The starting design is a 67-residue minibinder of three helices. It lies with its second helix against the target, large ribosomal subunit protein uL23 from Bacillota.

Target sequence: MHYGDIIIAPLITEKASVAASDGKTYVFKCNKNANKFQIKDAVEKAFNVKVAKITTLNTKAKDRRVGRYTGKTKTFKKAYVTLVDGDKIEL

Starting design: SREVRRVVRRARRTRRRYRISESKLASLMMLLYSKNYLIFLAREGGSEREIRRAMREVRRLIRRIRQ

A model of the two together, with the target as the first chain:
């Protein structure tokens, strides 16, 4: 699995932010096949930061209705990435 | 790379003047990620296919941010 395939998108929502309220934890939507070490490496390389801690969970597929059509949501790995003190992702 | 830096600087100025939407902030983070992946591929000898895919993603993100 290549570095560029690991992080799909950041999760910047109130719920994601509340889950990580210490001000130095970022939440990412990641490839479900990526492990913690791959995610740590990708975040550190891409954002030039040091990661102190990572917690992951895999989302469950949910039934979804769009009009009269029923399908399932796609699964992904959610990663809570805590940076070392003093580091932050700067744009 | 010069174009990417220009887009990032423009978005930073907009954020200081007005609040940037969450979707634009997410796009800026993904642009930074994709740009650094492209640099990594160029340095490490990534395949032409990988480089072309990474370039398409960077271009897509630039277009999204400019909208």
């Amino acid at each position: 699995m290549h570095y560029g395939d690991i992080i799909i998108a950041p999760l910047i929502t109130e719920k994601a932010s509340v889950a990580a309220s210490d001000g130095k934890t970022y939440v990412f939507k990641c490839n479900k096949n990526a492990n913690k070490f791959q995610i740590k490496d990708a975040v550190e390389k891409a954002f030039n930061v040091k990661v102190a801690k990572i917690t992951t969970l895999n989302t469950k597929a949910k039934d979804r209705r769009v009009g009269r059509y029923t399908g399932k949501t796609k699964t992904f790995k959610k990663a809570y990435v805590t940076l070392v003190d003093g580091d932050k992702i700067e744009l | 790379s010069r174009e990417v830096r220009r887009v990032v600087r423009r978005a930073r100025r907009t954020r200081r003047r007005y609040r940037i939407s969450e979707s634009k902030l997410a796009s800026l983070m993904m642009l930074l990620y994709s740009k650094n992946y492209l640099i990594f591929l160029a340095r490490e000898g990534g395949s032409e296919r990988e480089i072309r895919r990474a370039m398409r993603e960077v271009r897509r993100l630039i277009r999204r941010i400019r909208q």

Helix 2 covers a mostly nonpolar surface that includes the target's Tyr3, Ile7 through Pro10, Phe28, Ala46, Phe47 and Leu91. From helix 3, the binder's Glu50 hydrogen-bonds to target His2, and its Arg53 forms a salt bridge with target Asp5. All structures and outcomes here are predictions, with no binding measurements behind them.

## Step 1: S34W and Y37H

Q: On helix 2, the binder's Ser34 has no steady contact, while its Tyr37 rests on target Tyr3 and Gly4. What do S34W and Y37H do together?

A: The pair ranks better than the start and becomes the running best. Trp34 lies against target Gly4, and His37 keeps the contact with Tyr3. A broad ring may suit the backbone that glycine leaves exposed, though neither change can be credited alone.

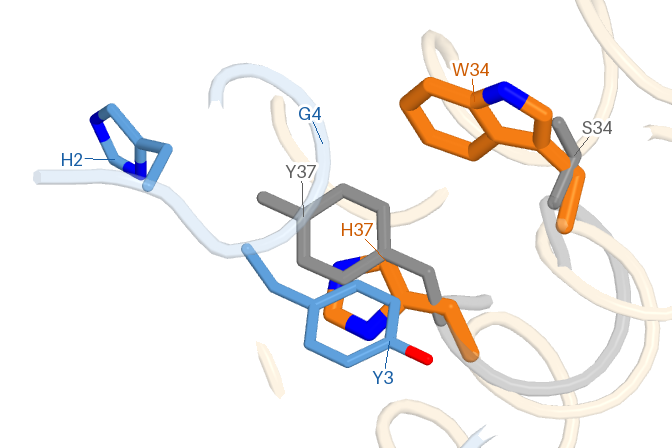
S34W and Y37H beside target His2, Tyr3 and Gly4, with old side chains gray, new ones orange and target residues blue. Only one of the repeated predictions is pictured each time, with dashes for its possible hydrogen bonds; the description keeps to bonds found in a majority of the models.

## Step 2: E50Y

Q: Glu50, on binder helix 3, touches target His2 and hydrogen-bonds to it. How does E50Y fare?

A: The modelled interaction gets weaker. Tyrosine still touches His2 but makes no hydrogen bond, which suggests that the histidine is better served by a carboxylate than by a ring.

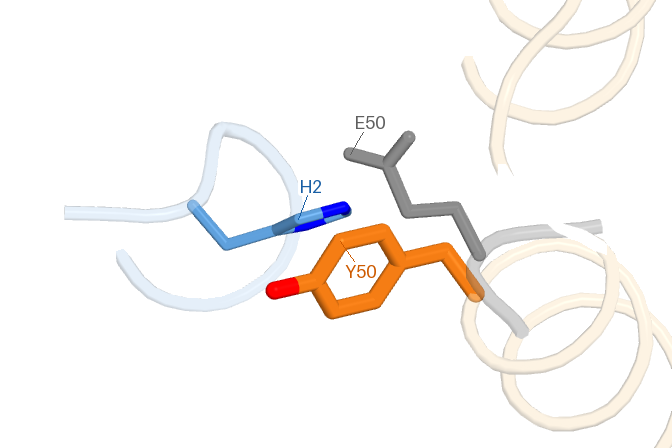
E50Y beside target His2.

## Step 3: Y33I

Q: Midway along helix 2, the binder's Tyr33 hydrogen-bonds to the backbone of target Tyr3 and Ile7, and nestles against both and Ala46. What follows from Y33I?

A: A large predicted loss follows. Isoleucine touches the same residues and target Phe47 too, but its side chain cannot hydrogen-bond. Nonpolar contact apparently cannot make up for leaving those backbone groups without their partner.

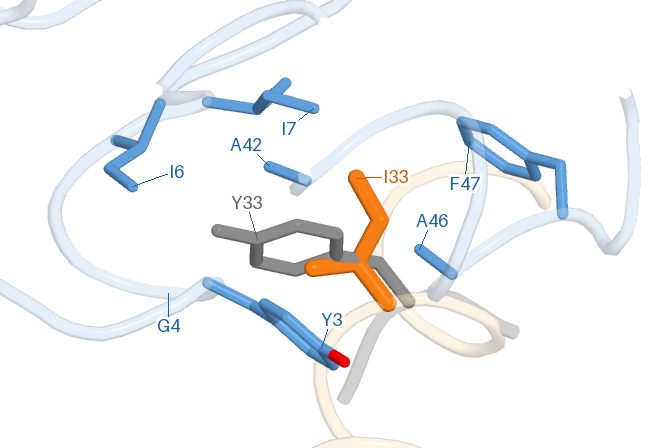
Y33I among target Tyr3, Ile7, Ala46 and Phe47.

## Step 4: M30F

Q: Met30 of binder helix 2 stretches along target Ile7, Ile8, Ala9 and Pro10. How does M30F compare?

A: It ranks worse. Phenylalanine loses Ile7, and the binder's nearby Ala26 shifts from target Pro10 to Ile12. Flexible methionine probably follows this stretch more closely than a rigid ring can.

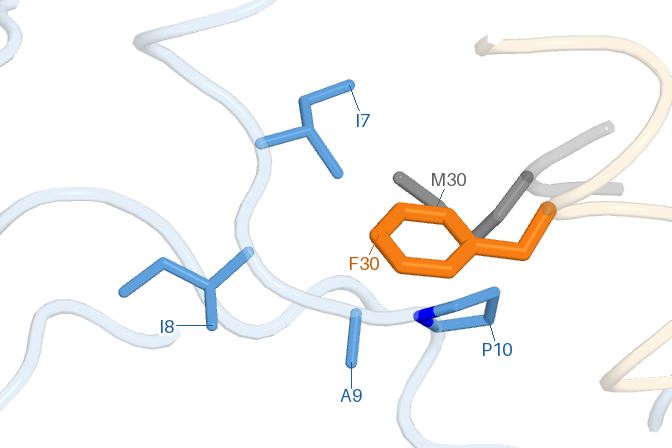
M30F along target Ile7, Ile8, Ala9 and Pro10.

## Step 5: R15I

Q: Arg15, on binder helix 1, only grazes target Glu90 and Leu91. What does R15I bring?

A: It brings a predicted gain and joins the running best. Ile15 settles against target Leu91, which now also meets the binder's Leu28 in place of Leu25. A compact nonpolar side chain likely shelters this leucine better than arginine does.

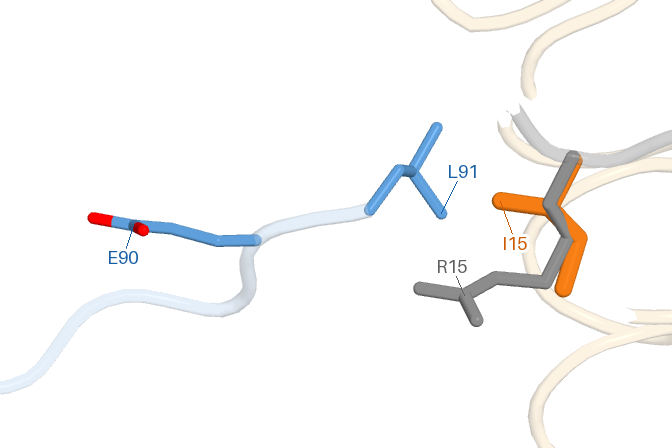
R15I near target Glu90 and Leu91.

## Step 6: R19L

Q: One turn along helix 1, the binder's Arg19 also leans on target Leu91. What happens with R19L?

A: The variant is a far poorer predicted binder. Leu19 still touches Leu91, so the contacts do not explain the drop. Arginine's positive charge may be useful near target Glu90 and the end of that chain, although no salt bridge is seen.

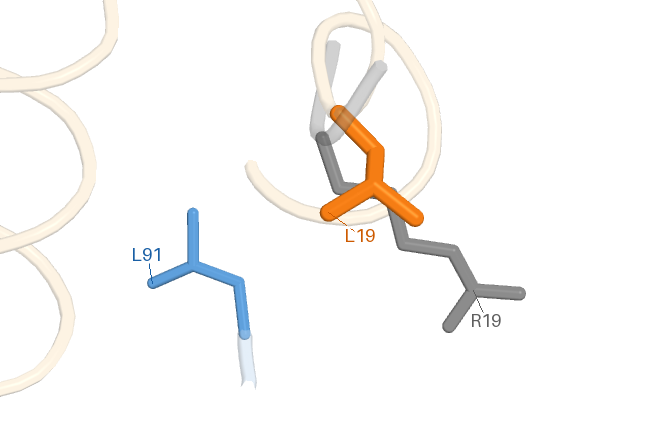
R19L beside target Leu91.

## Step 7: R19W

Q: R19W replaces the binder's Arg19, next to target Leu91, with a large aromatic side chain. Where does it rank?

A: It ranks far worse. Tryptophan keeps the Leu91 contact, and the binder's Leu32 gains one, just as with R19L. Added bulk seems no substitute for whatever arginine supplies.

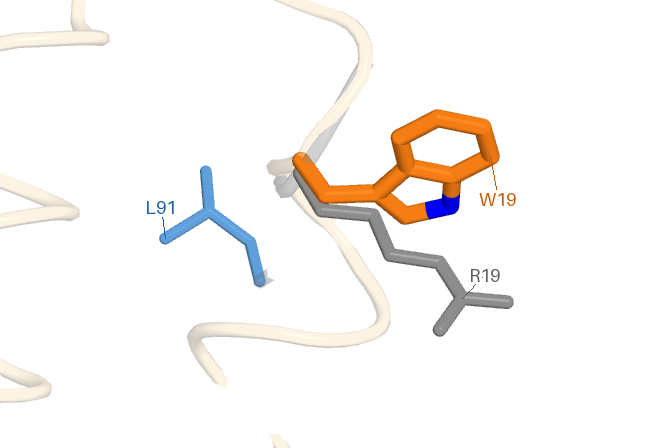
R19W beside target Leu91.

## Step 8: Y33Q

Q: In the running best, Tyr33 touches target Gly4, Ile7 and Ala46 and bonds to the backbone of Tyr3 and Ile7. What is the effect of Y33Q, which offers a polar amide?

A: The change is computed to be strongly unfavorable. The binder can no longer be placed reliably, so its new contacts are unknown. Polarity alone appears insufficient, perhaps because tyrosine's ring both fills the site and holds its hydroxyl in position.

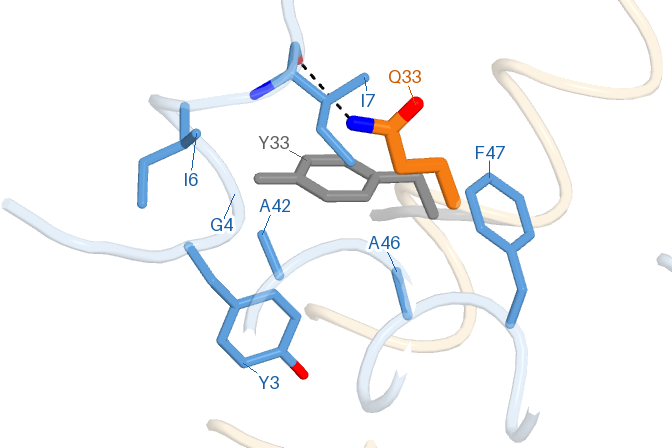
Y33Q with target Tyr3, Gly4, Ile7 and Ala46.

## Step 9: I15A

Q: The binder's Ile15 sits against target Leu91. What comes of shortening it with I15A?

A: The modelled interaction weakens. Ala15 has no lasting contact, although the binder's Leu25 and Met29 now reach Leu91. Position 15 seems to need enough nonpolar length to span the gap.

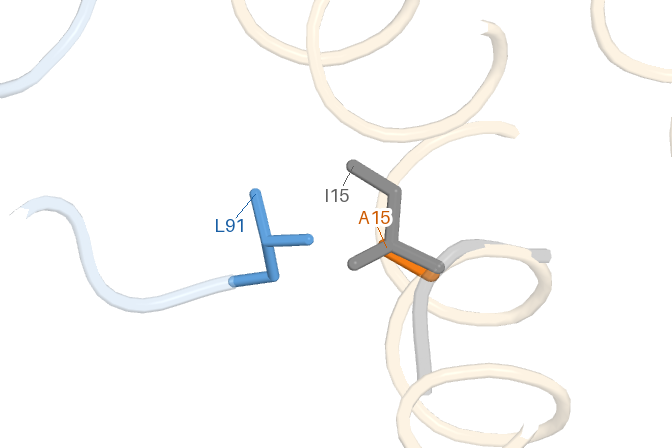
I15A near target Leu91.

## Step 10: L25A

Q: Early in helix 2, the binder's Leu25 meets target Ile12. How does L25A turn out?

A: The result is a predicted loss. Alanine makes no steady contact with the target, probably leaving the nonpolar side chain of Ile12 more exposed to water.

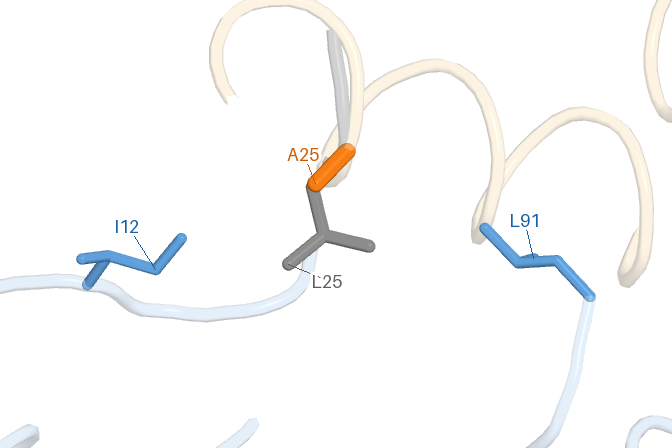
L25A near target Ile12 and Leu91.

## Step 11: Y33F and N36D

Q: The binder's Tyr33 bonds to the target backbone at Tyr3 and Ile7, and its Asn36 does so at Ala46. What do Y33F and N36D, both nearly preserving shape, do together?

A: They rank far worse, and the complex has no trustworthy arrangement. Phenylalanine lacks the hydroxyl, and charged aspartate cannot donate a hydrogen bond to a backbone carbonyl. Either could be responsible, and this step cannot separate them.

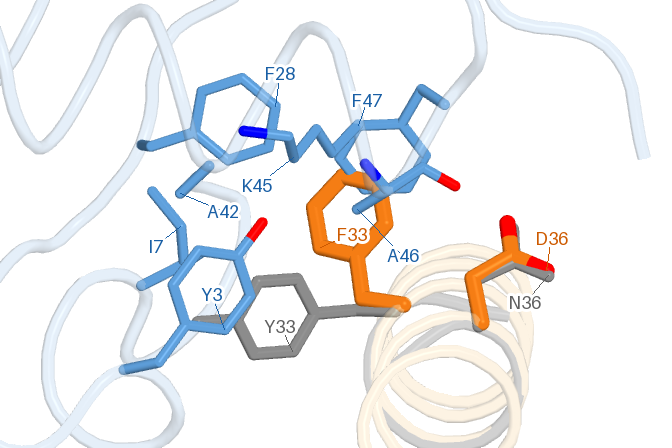
Y33F and N36D laid onto the earlier design's pose, with target Tyr3, Ile7, Ala46 and Phe47.

## Step 12: L32F

Q: Leu32 of binder helix 2 presses against target Phe47. How does L32F, putting ring beside ring, compare?

A: It gives a poorer predicted binder. Phe32 reaches target Ala46, Phe47 and Leu91, while the binder's Leu28 loses Leu91. The larger ring may disturb its neighbors' packing, so touching more residues need not mean fitting better.

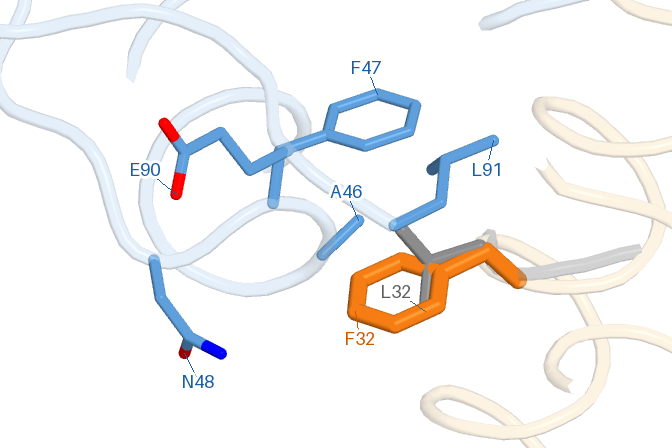
L32F among target Ala46, Phe47 and Leu91.

## Step 13: A26Y and M29V

Q: On helix 2, the binder's Ala26 touches target Pro10, and its Met29 reaches Pro10, Phe28 and Ile89. What is the outcome of A26Y with M29V?

A: The modelled interaction gets much weaker. The new tyrosine touches target Pro10 and Ile12, while the valine meets Pro10 and Phe47 but misses Phe28 and Ile89. Losing methionine's reach is a plausible cause, but so is crowding by the tyrosine.

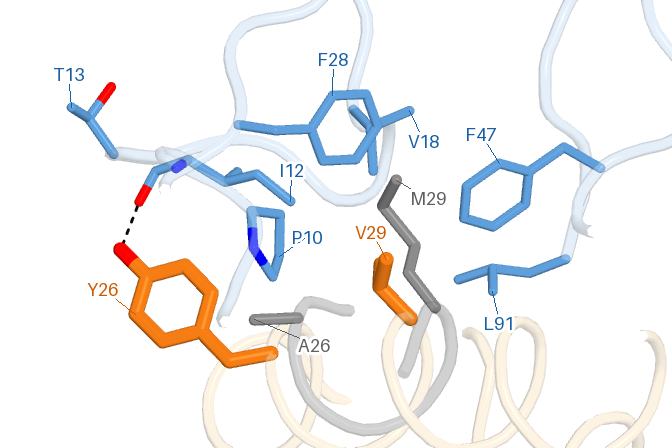
A26Y and M29V with target Pro10, Ile12, Phe28 and Phe47.

## Step 14: N36G

Q: The binder's Asn36 hydrogen-bonds to the backbone of target Ala46. What happens when N36G removes its side chain?

A: The design ranks worse. Glycine merely brushes Ala46, and the bond is gone. That likely accounts for the result, though glycine also tends to loosen helices.

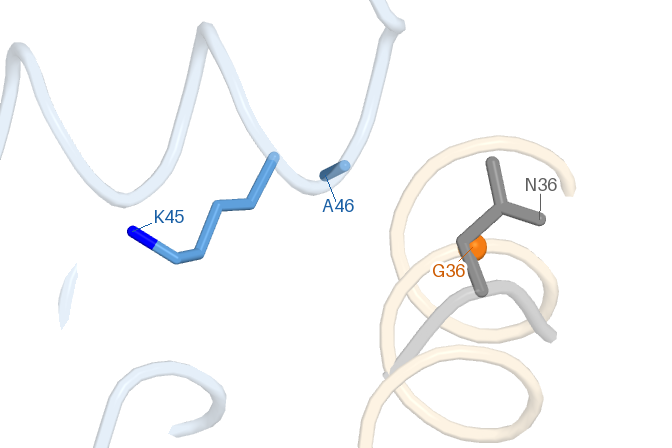
N36G beside target Lys45 and Ala46.

## Step 15: W34D

Q: The binder's Trp34 covers target Gly4. How does W34D fare?

A: It is computed to be unfavorable. Aspartate finds no steady partner, and the binder's Leu25 and Met30 lose target Ile12 and Ile7, respectively, although its His37 picks up Gly4. The ring may be useful here, or a negative charge may be unwelcome near target Asp5.

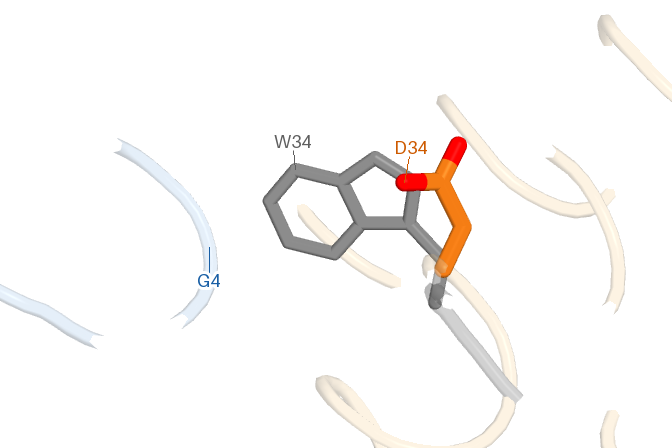
W34D near target Gly4.

## Step 16: N36K

Q: N36K puts a long, positive side chain where the binder's Asn36 bonds to the backbone of target Ala46. What does that do?

A: Predicted binding is essentially unchanged, and the running best keeps Asn36. Lysine also bonds to that backbone and rests against Ala46. This suggests that donating the hydrogen bond matters more than which side chain does it.

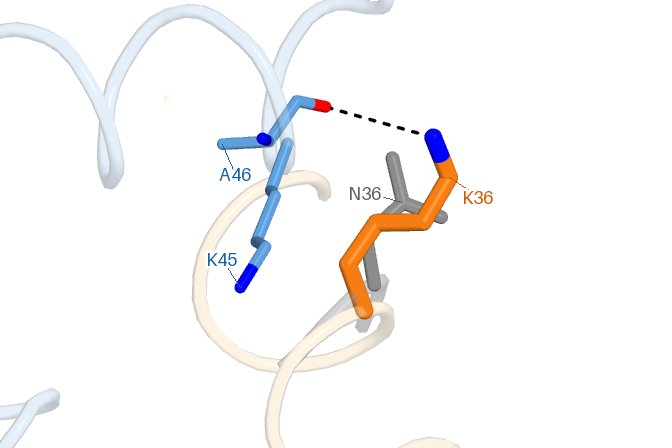
N36K beside target Lys45 and Ala46.

## Step 17: L32N

Q: The binder's Leu32 adjoins target Phe47. What results from L32N, similar in size but polar?

A: There is a large predicted loss. Asn32 bonds to the backbone of target Ala46 and touches Leu91, but gives up Phe47, and the binder's Leu28 loses Leu91. The new hydrogen bond apparently cannot repay the cost of putting an amide in a greasy patch.

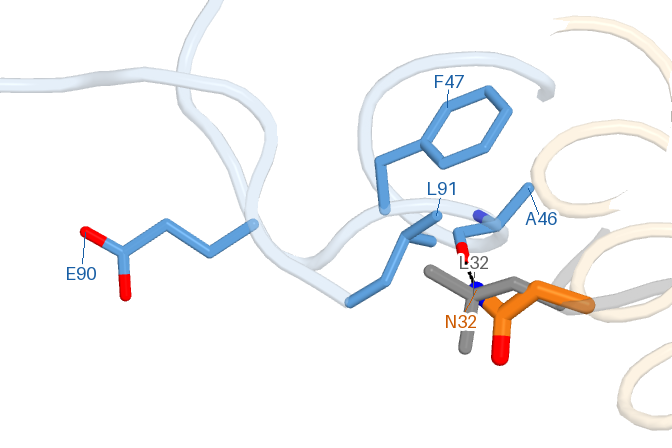
L32N among target Ala46, Phe47 and Leu91.

## Step 18: R19F

Q: The binder's Arg19 lies against target Leu91. Where does R19F stand against the running best?

A: It ranks worse, by a smaller margin than leucine or tryptophan. Phenylalanine also preserves the Leu91 contact. All three replacements remove the positive charge, which fits an electrostatic role for arginine without proving one.

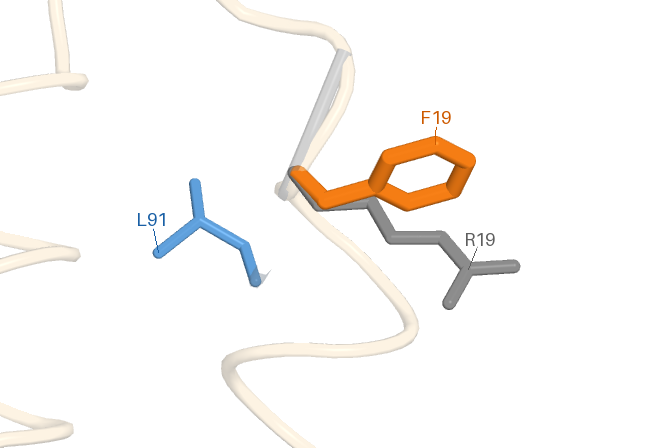
R19F beside target Leu91.

## Step 19: F40R

Q: Late in helix 2, the binder's Phe40 has had no steady target contact since step 1. What does F40R do?

A: The modelled interaction gets stronger, and the change is kept. Arg40 lies against target Tyr3 and Lys45, hydrogen-bonding to Tyr3 and to the backbone of Lys45. Its length and polar tip probably engage partners that phenylalanine cannot.

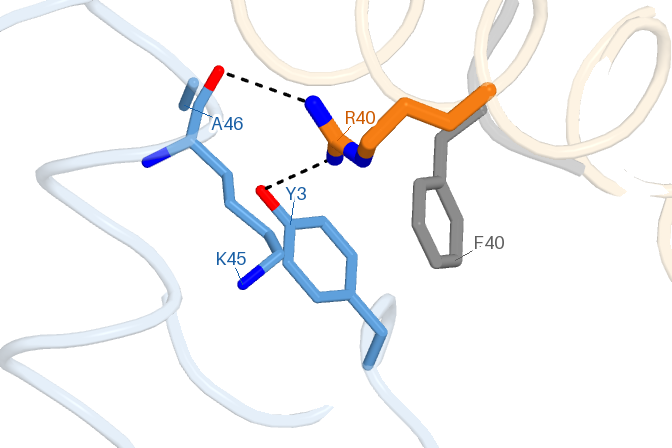
F40R with target Tyr3, Lys45 and Ala46.

## What this target wants

The best design overall carries R15I, S34W, Y37H and F40R. It ranks far better than the start, and its interface is predicted with confidence.

Final design: SREVRRVVRRARRTIRRYRISESKLASLMMLLYWKNHLIRLAREGGSEREIRRAMREVRRLIRRIRQ

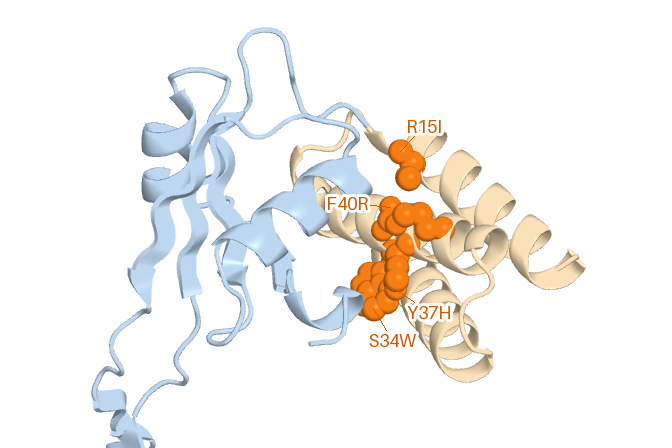
The final complex, with the target pale blue, the binder pale orange and side chains that differ from the start as orange spheres.

The predictions favor a helix that combines fitted nonpolar packing with hydrogen bonds to the target's backbone. Binder Tyr33 is central, supplying both a ring and a hydroxyl for target Tyr3 and Ile7. Binder position 36 suits a donor, asparagine or lysine, for target Ala46, and position 40 suits arginine, which reaches target Tyr3 and Lys45.

Around these bonds, the favored binder has flexible methionines at 29 and 30 by target Pro10, leucine at 25 for target Ile12, leucine at 32 for target Phe47, and isoleucine at 15 for target Leu91. Its Trp34 and His37, favored as a pair, cover target Gly4 and Tyr3. It also keeps Glu50 for target His2, and Arg19 for reasons the contacts leave open. Its Arg53 still pairs with target Asp5, though no step tests it.

The predictions argue against replacing the binder's Tyr33, making position 19 hydrophobic, trimming 15, 25 or 36 to a tiny residue, and placing asparagine at 32 or aspartate at 34. They also disfavor phenylalanine at 30 or 32, tyrosine at 50, and the combination of A26Y with M29V.